Engineer: The target is a DUF4065 domain-containing protein.

Target sequence: MSQEKISQEDLVPLALLRAMGGNLQGKTRLQKLAFLLDEEKLGDRLDAYHFRKYDYGPFSKGLLEDIEDLEDKGLVDIHRSRTLGGNTRYDYEITDVGETIVSDIFSRGDASIILEDAEDIAVEYGDLPLRELIELVYEKFPEYKENSVYQY

Starting minibinder sequence: LPDDYSLKDIAIRILQRREEDPGYSTALYDAFREAYPGVTAASVAAMDDDEFDALMRRVIRVARRRERR

Backbone model:
Amino acid sequence: MSQEKISQEDLVPLALLRAMGGNLQGKTRLQKLAFLLDEEKLGDRLDAYHFRKYDYGPFSKGLLEDIEDLEDKGLVDIHRSRTLGGNTRYDYEITDVGETIVSDIFSRGDASIILEDAEDIAVEYGDLPLRELIELVYEKFPEYKENSVYQY
Amino acid sequence: LPDDYSLKDIAIRILQRREEDPGYSTALYDAFREAYPGVTAASVAAMDDDEFDALMRRVIRVARRRERR
């Protein structure tokens, strides 16, 4: 498979990773921050992902597939570990090559605006405990409660 | 917004920047130099897509090995 390009959709996880200091802890956090970036900042400029109503709110399978492709391209490392409850924890880290490529992409024109938007998301929501982030998303987008199993 | 971001164009820009500024150093440039001694922006620009894709896969492998040091 050719690895000659990075798609416009890939800017979402890349910008978030950059804005979070190169690391992002947890699949659910990735999903919620990407959802907020898409809804509150990007709007119709980049219709990157379709979020569905899942157990813990908005979820995009495409986002997870894209970050796995970024891992295959050597730009991201996905660290997989087992929790005490037997689930898999996913932590995302940009690689040294990824940092170089991301710095070039986001130094330019329209892409720099996406990074600025991701930085705003990180400042506003990036330090929230996951529980508070989930609850905030439900408060702002109540339609995503429909299939929820989240218990306050 | 631009359509997609060519890794070849990015590589060319990084190589050009190093050629213009010897103090510019990146993990990607260092990996290119190791995987392809004598690499230049011009030599990469002359590659077709298959040649570049093969080089870029090798460069990524080199860079990941170097990162673990």

Analyst: Every structure and binding outcome here comes from computation rather than measurement.

Engineer: If the first trial changes binder Arg13 to Met, Leu28 to Gln and Glu67 to Asp, is the predicted result a stronger or weaker binder?

Analyst: Far weaker, so the starting design remains the incumbent. Originally, Arg13 forms a salt bridge with target Asp104, Leu28 rests against target Thr100, and Glu67 hydrogen-bonds to the backbone of target Asp96. The variant cannot be placed reliably on the target, so the cause is unclear.

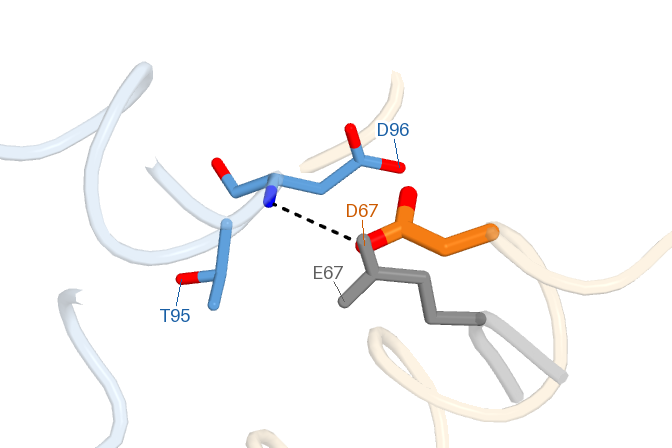
Binder Glu67 to Asp is shown near target Thr95 and Asp96, with the old side chain gray, the new one orange and target residues blue. Throughout, dashed lines are the polar contacts of just the one model drawn; the discussion ignores those that don't recur across predictions.

Engineer: What happens to predicted binding with binder Asp4 to Tyr, Tyr5 to Phe and Asp9 to Glu?

Analyst: It improves, and all three carry forward. Tyr4 lies against target Lys5, giving up aspartate's salt bridge. Phe5 keeps the backbone pairing with target Ile6 and the packing against target Ile6, Leu11 and Ile105. Position 9 makes no lasting contact either way, while binder Leu1 gains target Leu11 and Ala111. Dropping the hydroxyl at position 5 may suit that greasy patch, but no substitution is isolated.

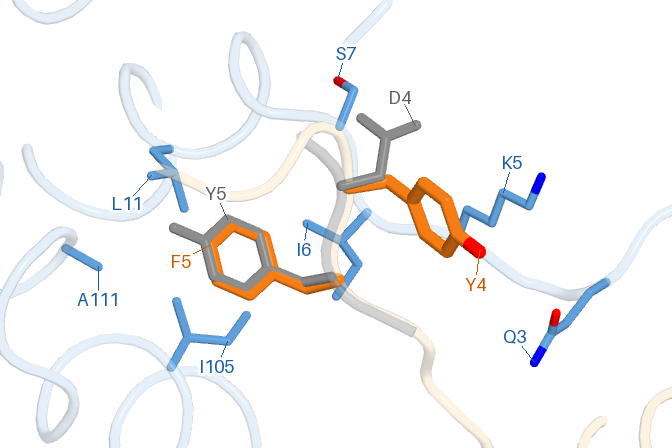
Binder Tyr5 to Phe and Asp4 to Tyr appear with target Lys5, Ile6, Leu11 and Ile105.

Engineer: Would binder Ile60 to Val and Ala63 to Gly compromise the modelled hold?

Analyst: Unlikely; it is predicted to tighten, making this the incumbent. Position 60 shifts from target Val97 to Gly74, while position 63 still only grazes Val97. Binder Phe52 gains target Glu4, and binder Arg64 gains hydrogen bonds to the target backbone at Glu71 and Val76. The smaller side chains may together let this helix settle more favorably.

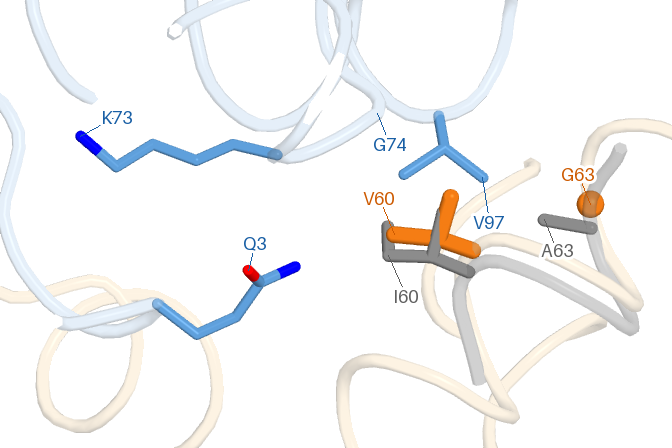
Binder Ile60 to Val and Ala63 to Gly appear with target Gly74 and Val97.

Engineer: Do binder Thr26 to Leu and Glu67 to Met compromise predicted binding relative to the incumbent?

Analyst: Yes, severely. Leu26 loses threonine's contact with target Thr100. Met67 still touches target Thr95 and Asp96 and removes a negative charge from an acidic neighborhood, but loses the hydrogen bond to Asp96's backbone. Binder Arg64 also lets go of target Val76. Any of these losses could contribute.

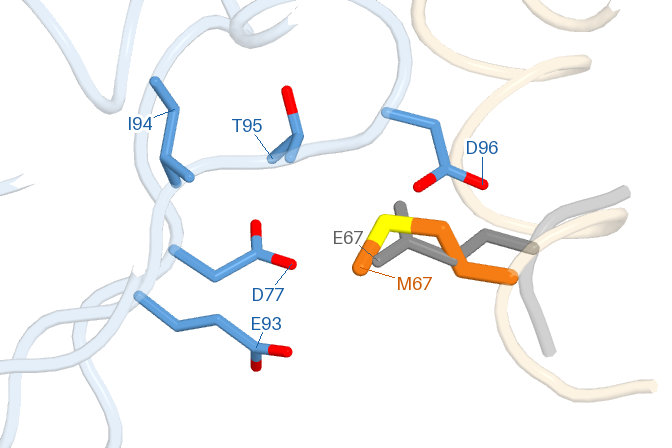
Binder Glu67 to Met is shown beside target Asp77, Glu93, Thr95 and Asp96.

Engineer: Weaker or stronger in prediction: the binder with Leu1 to Met, Ile14 to Val and Glu67 to Ser?

Analyst: Neither, so the incumbent stays. Met1 covers much the same patch as leucine, including target Leu11 and Ala111, trading target Leu46 for Ile114. Val14 still meets target Thr100. Ser67 touches target Asp96 without glutamate's hydrogen bond, suggesting that bond is dispensable or its loss is offset.

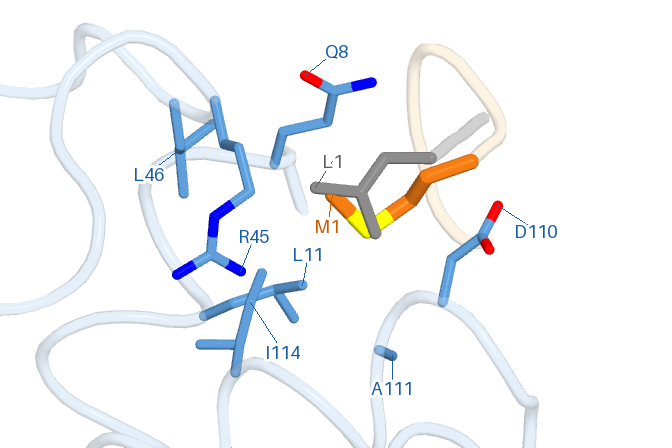
Binder Leu1 to Met is shown among target Gln8, Leu11, Leu46, Ala111 and Ile114.

Engineer: Would a variant with binder Asp53 to Gly and Arg68 to Glu be expected to bind more weakly than the incumbent, or more strongly?

Analyst: Probably neither; the predictions are roughly equal, and nothing carries forward. Gly53 loses aspartate's contact with target Gln3 but also its like-charge proximity to target Glu4, effects that may cancel. Position 68 has no persistent partner before or after.

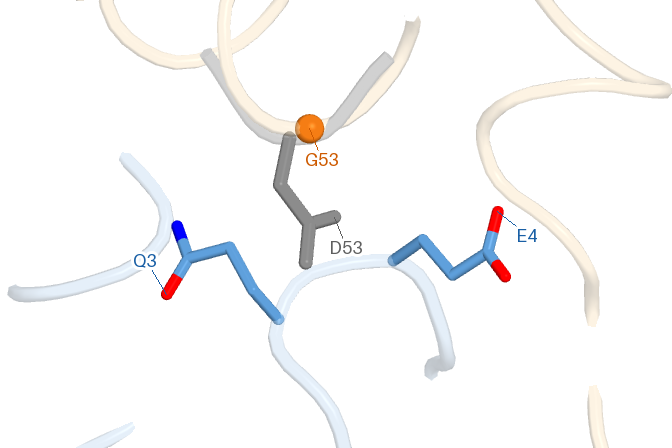
Binder Asp53 to Gly appears with target Gln3 and Glu4.

Engineer: With binder Tyr4 to Phe, Arg13 to Ala and Ile14 to Glu, would you predict a stronger or weaker binder?

Analyst: Neither; it is comparable, and the incumbent stands. Phe4 keeps the contact with target Lys5. Ala13 gives up the salt bridge to target Asp104, and Glu14 only brushes target Thr100, where isoleucine packed. The bridge seems inessential, perhaps because Arg13 also puts a positive charge beside target Arg108.

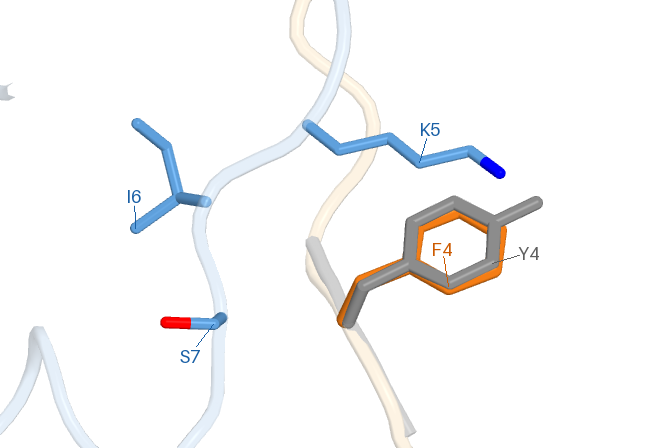
Binder Tyr4 to Phe is shown alongside target Lys5, Ile6 and Ser7.

Engineer: What happens to computed binding if we go with binder Ala27 to Gly and Phe52 to Tyr?

Analyst: It gets much weaker. Ala27 sits against target Asp96, whereas Gly27 only skims the surface, and Tyr52 loses phenylalanine's contact with target Glu4. Glycine may loosen its helix, or the added hydroxyl may fit poorly; this trial cannot separate them.

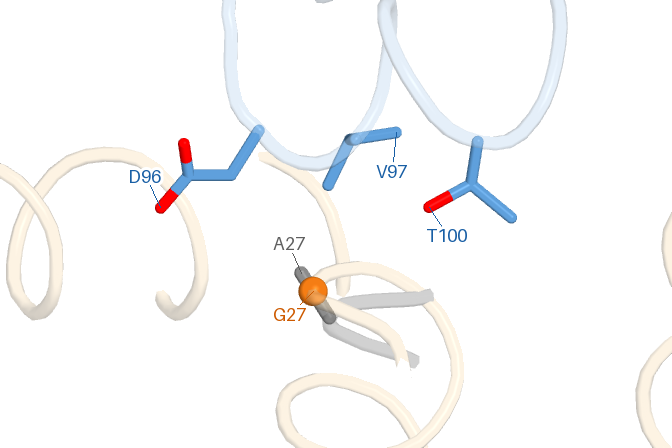
Binder Ala27 to Gly appears with target Asp96, Val97 and Thr100.

Engineer: Would binder Leu1 to His, Pro2 to Gln and Glu67 to Asn compromise the predicted hold?

Analyst: Yes, it likely loosens. His1 abandons leucine's contacts, including target Leu11, Leu46 and Ala111. Gln2 preserves the backbone hydrogen bond to target Gln8, while Asn67 loses its bond to target Asp96 and scarcely reaches it. Since serine was tolerated at 67, losing the hydrophobic residue at position 1 is a plausible cause.

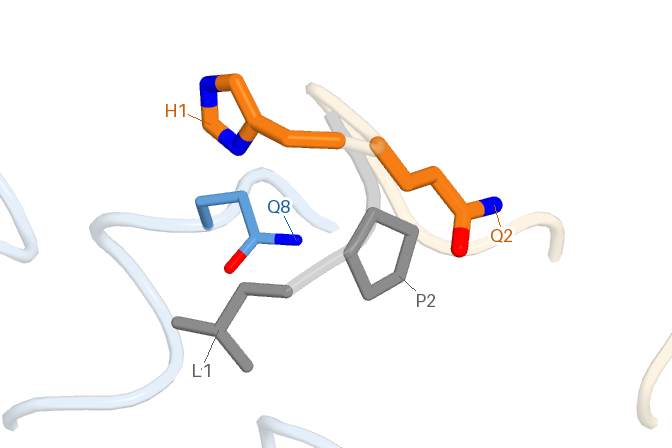
Binder Leu1 to His and Pro2 to Gln appear near target Gln8, with the old binder laid onto the new pose.

Engineer: Do binder Tyr4 to Phe, Ser6 to Ile and Arg64 to Asn compromise modelled binding?

Analyst: Yes, by a wide margin. Phe4 retains target Lys5, and position 6 still hardly meets target Glu4. Asn64 reaches target Gly74 and Thr95, but forfeits arginine's salt bridge to target Asp77 and its bonds to the Glu71 and Val76 backbone. Phe4 was tolerated earlier, so suspicion falls mainly on the shorter, uncharged residue at 64.

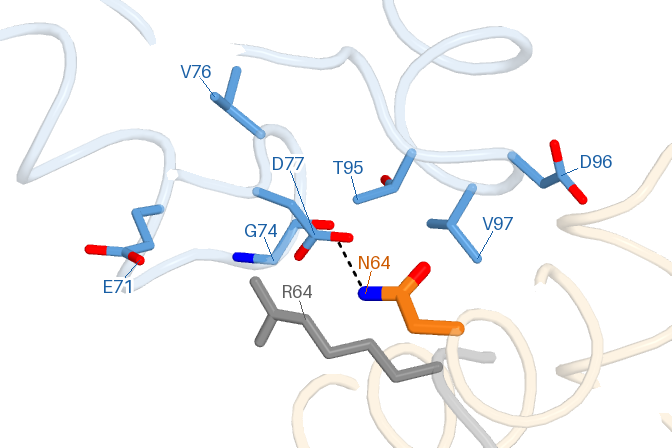
Binder Arg64 to Asn is shown with target Glu71, Gly74, Val76, Asp77 and Thr95.

Engineer: Weaker or stronger, as modelled: the binder with Tyr4 to Glu, Ile14 to Val and Met56 to Phe?

Analyst: Neither, and the incumbent is kept. Glu4 adds a salt bridge with target Lys5, and Val14 stays against target Thr100. Phe56 presses on target Glu4 and Ile101, where methionine only grazed Ile101. The contacts do not explain why these additions bring no net gain.

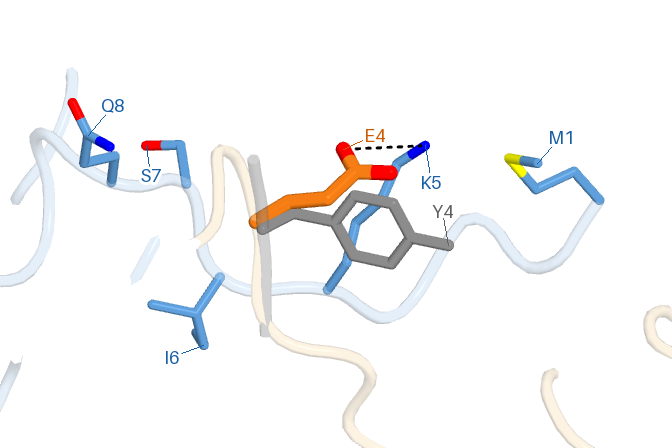
Binder Tyr4 to Glu appears beside target Lys5, Ile6 and Ser7.

Engineer: Would you expect a variant with binder Leu7 to Lys, Asp53 to His and Arg64 to Tyr to bind more weakly or more strongly?

Analyst: Far more weakly, by prediction, and no trustworthy bound arrangement emerges. In the incumbent, Leu7 pairs its backbone with target Glu4 and nestles against target Ile6 and Ile101, Asp53 touches target Gln3, and Arg64 bridges to target Asp77. Putting lysine's charge among isoleucines and removing the arginine could both be costly.

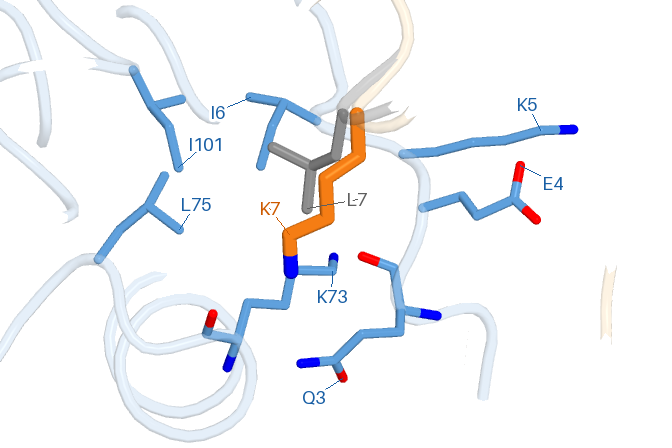
Binder Leu7 to Lys appears near target Glu4, Ile6 and Ile101, with the variant laid onto the earlier design's pose.

Engineer: Would binder Leu1 to Phe, Thr26 to His and Ala27 to His compromise the expected hold?

Analyst: Yes, most likely by a lot. Phe1 keeps most of leucine's packing but loses the backbone hydrogen bond to target Gln8. His26 stays on target Thr100, adding a hydrogen bond, and His27 stays on target Asp96. Binder Arg64 loses its bond to target Val76. The bulkier rings may shift the binder, though the contacts hardly explain so large a drop.

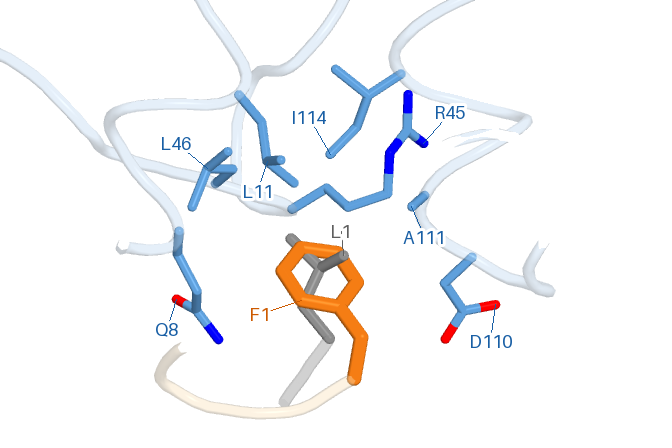
Binder Leu1 to Phe is shown among target Gln8, Leu11, Leu46, Asp110 and Ile114.

Engineer: Do binder Asp49 to Tyr and Arg64 to Gln compromise predicted binding relative to the incumbent?

Analyst: Yes, they do. Tyr49 keeps the contact with target Glu4 without aspartate's like charge, but Gln64 has no stable partner, losing target Glu71, Val76 and Asp77. This again suggests that the acidic site favors arginine's reach and positive charge.

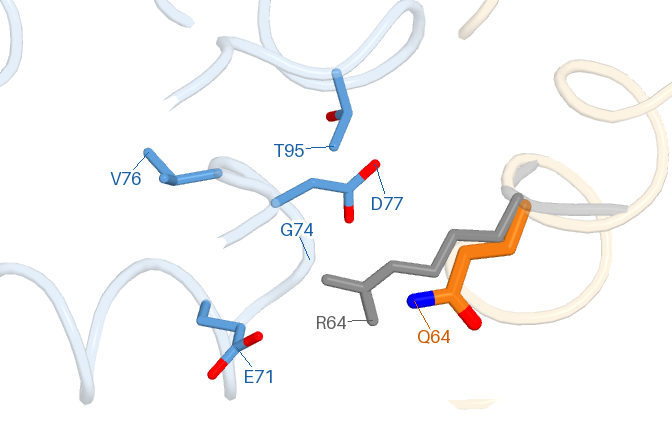
Binder Arg64 to Gln appears with target Glu71, Val76 and Asp77.

Engineer: Weaker or stronger in prediction: the binder with Asp53 to Pro and Glu67 to Met?

Analyst: Weaker. Pro53 loses target Gln3, and Met67 again touches target Thr95 and Asp96 without a hydrogen bond. Similar losses were tolerated with Gly53 and Ser67, so proline may strain this helix, or methionine may suit the polar surface poorly.

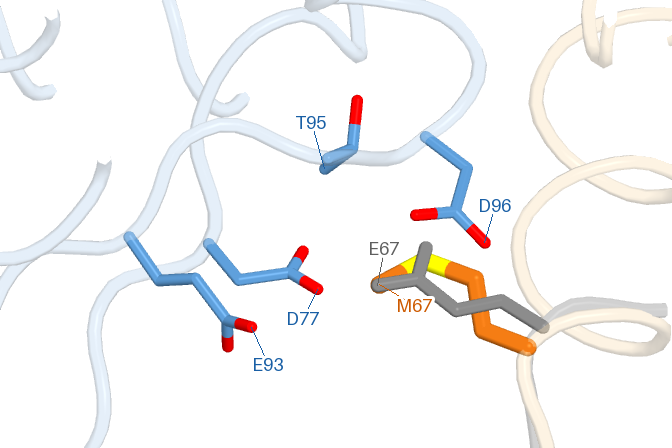
Binder Glu67 to Met is shown near target Asp77, Glu93, Thr95 and Asp96.

Engineer: What happens to predicted binding with binder Leu15 to Ile, Ala27 to Pro and Met56 to Phe?

Analyst: It improves, and this becomes the incumbent. Position 15 has no sustained target contact either way. Pro27 keeps alanine's contact with target Asp96 and may stiffen the start of its helix. Phe56 again packs against target Glu4 and Ile101 more fully than methionine, but it also appeared in a neutral trial, so it cannot take sole credit.

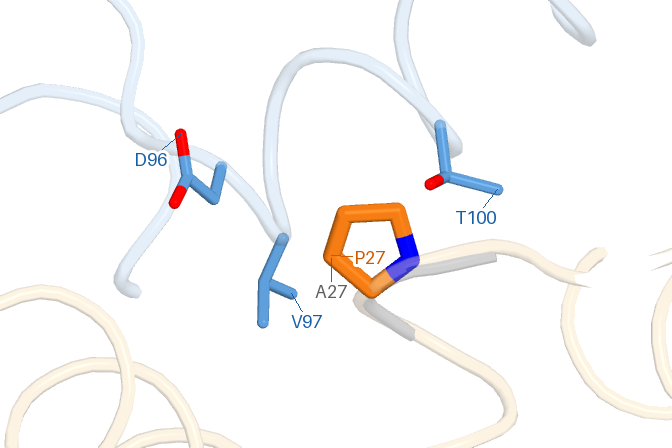
Binder Ala27 to Pro appears with target Asp96, Val97 and Thr100.

Engineer: Which design is best overall?

Analyst: This incumbent, predicted to bind far better than the start. It carries Asp4 to Tyr, Tyr5 to Phe, Asp9 to Glu, Leu15 to Ile, Ala27 to Pro, Met56 to Phe, Ile60 to Val and Ala63 to Gly.

Final sequence: LPDYFSLKEIAIRIIQRREEDPGYSTPLYDAFREAYPGVTAASVAAMDDDEFDALFRRVVRVGRRRERR

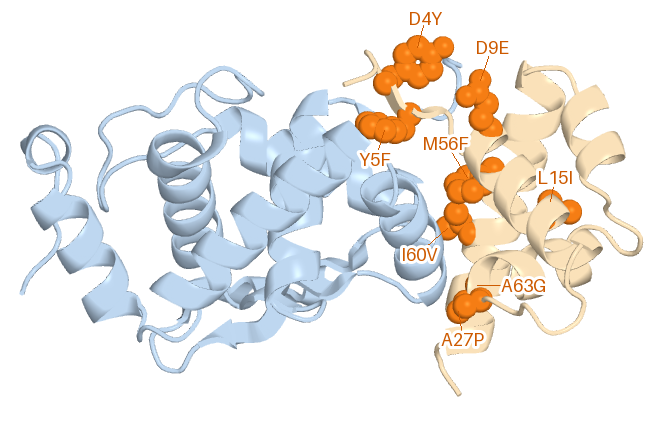
The final complex shows the target in pale blue and the binder in pale orange, with side chains that differ from the start as orange spheres.

Engineer: What does this target want from a binder?

Analyst: The predictions favor hydrophobic side chains at binder positions 1, 5, 7 and 10, covering target Ile6, Leu11, Ile101 and Ile105, with backbone pairing from Phe5 and Leu7. They favor binder Arg64 reaching target Asp77 and the nearby backbone, accompanied by small residues at 60 and 63. They also favor compact Thr26 and Pro27 against target Thr100 and Asp96, and phenylalanines at 52 and 56 beside target Glu4. Binder positions 4, 13 and 14 appear more permissive.

Because substitutions came in groups, the cautions are inferences. The predictions argue against polar or charged residues at binder positions 1 and 7, bulky replacements at 26 and 27, glycine at 27, methionine at 67, and giving up Arg64.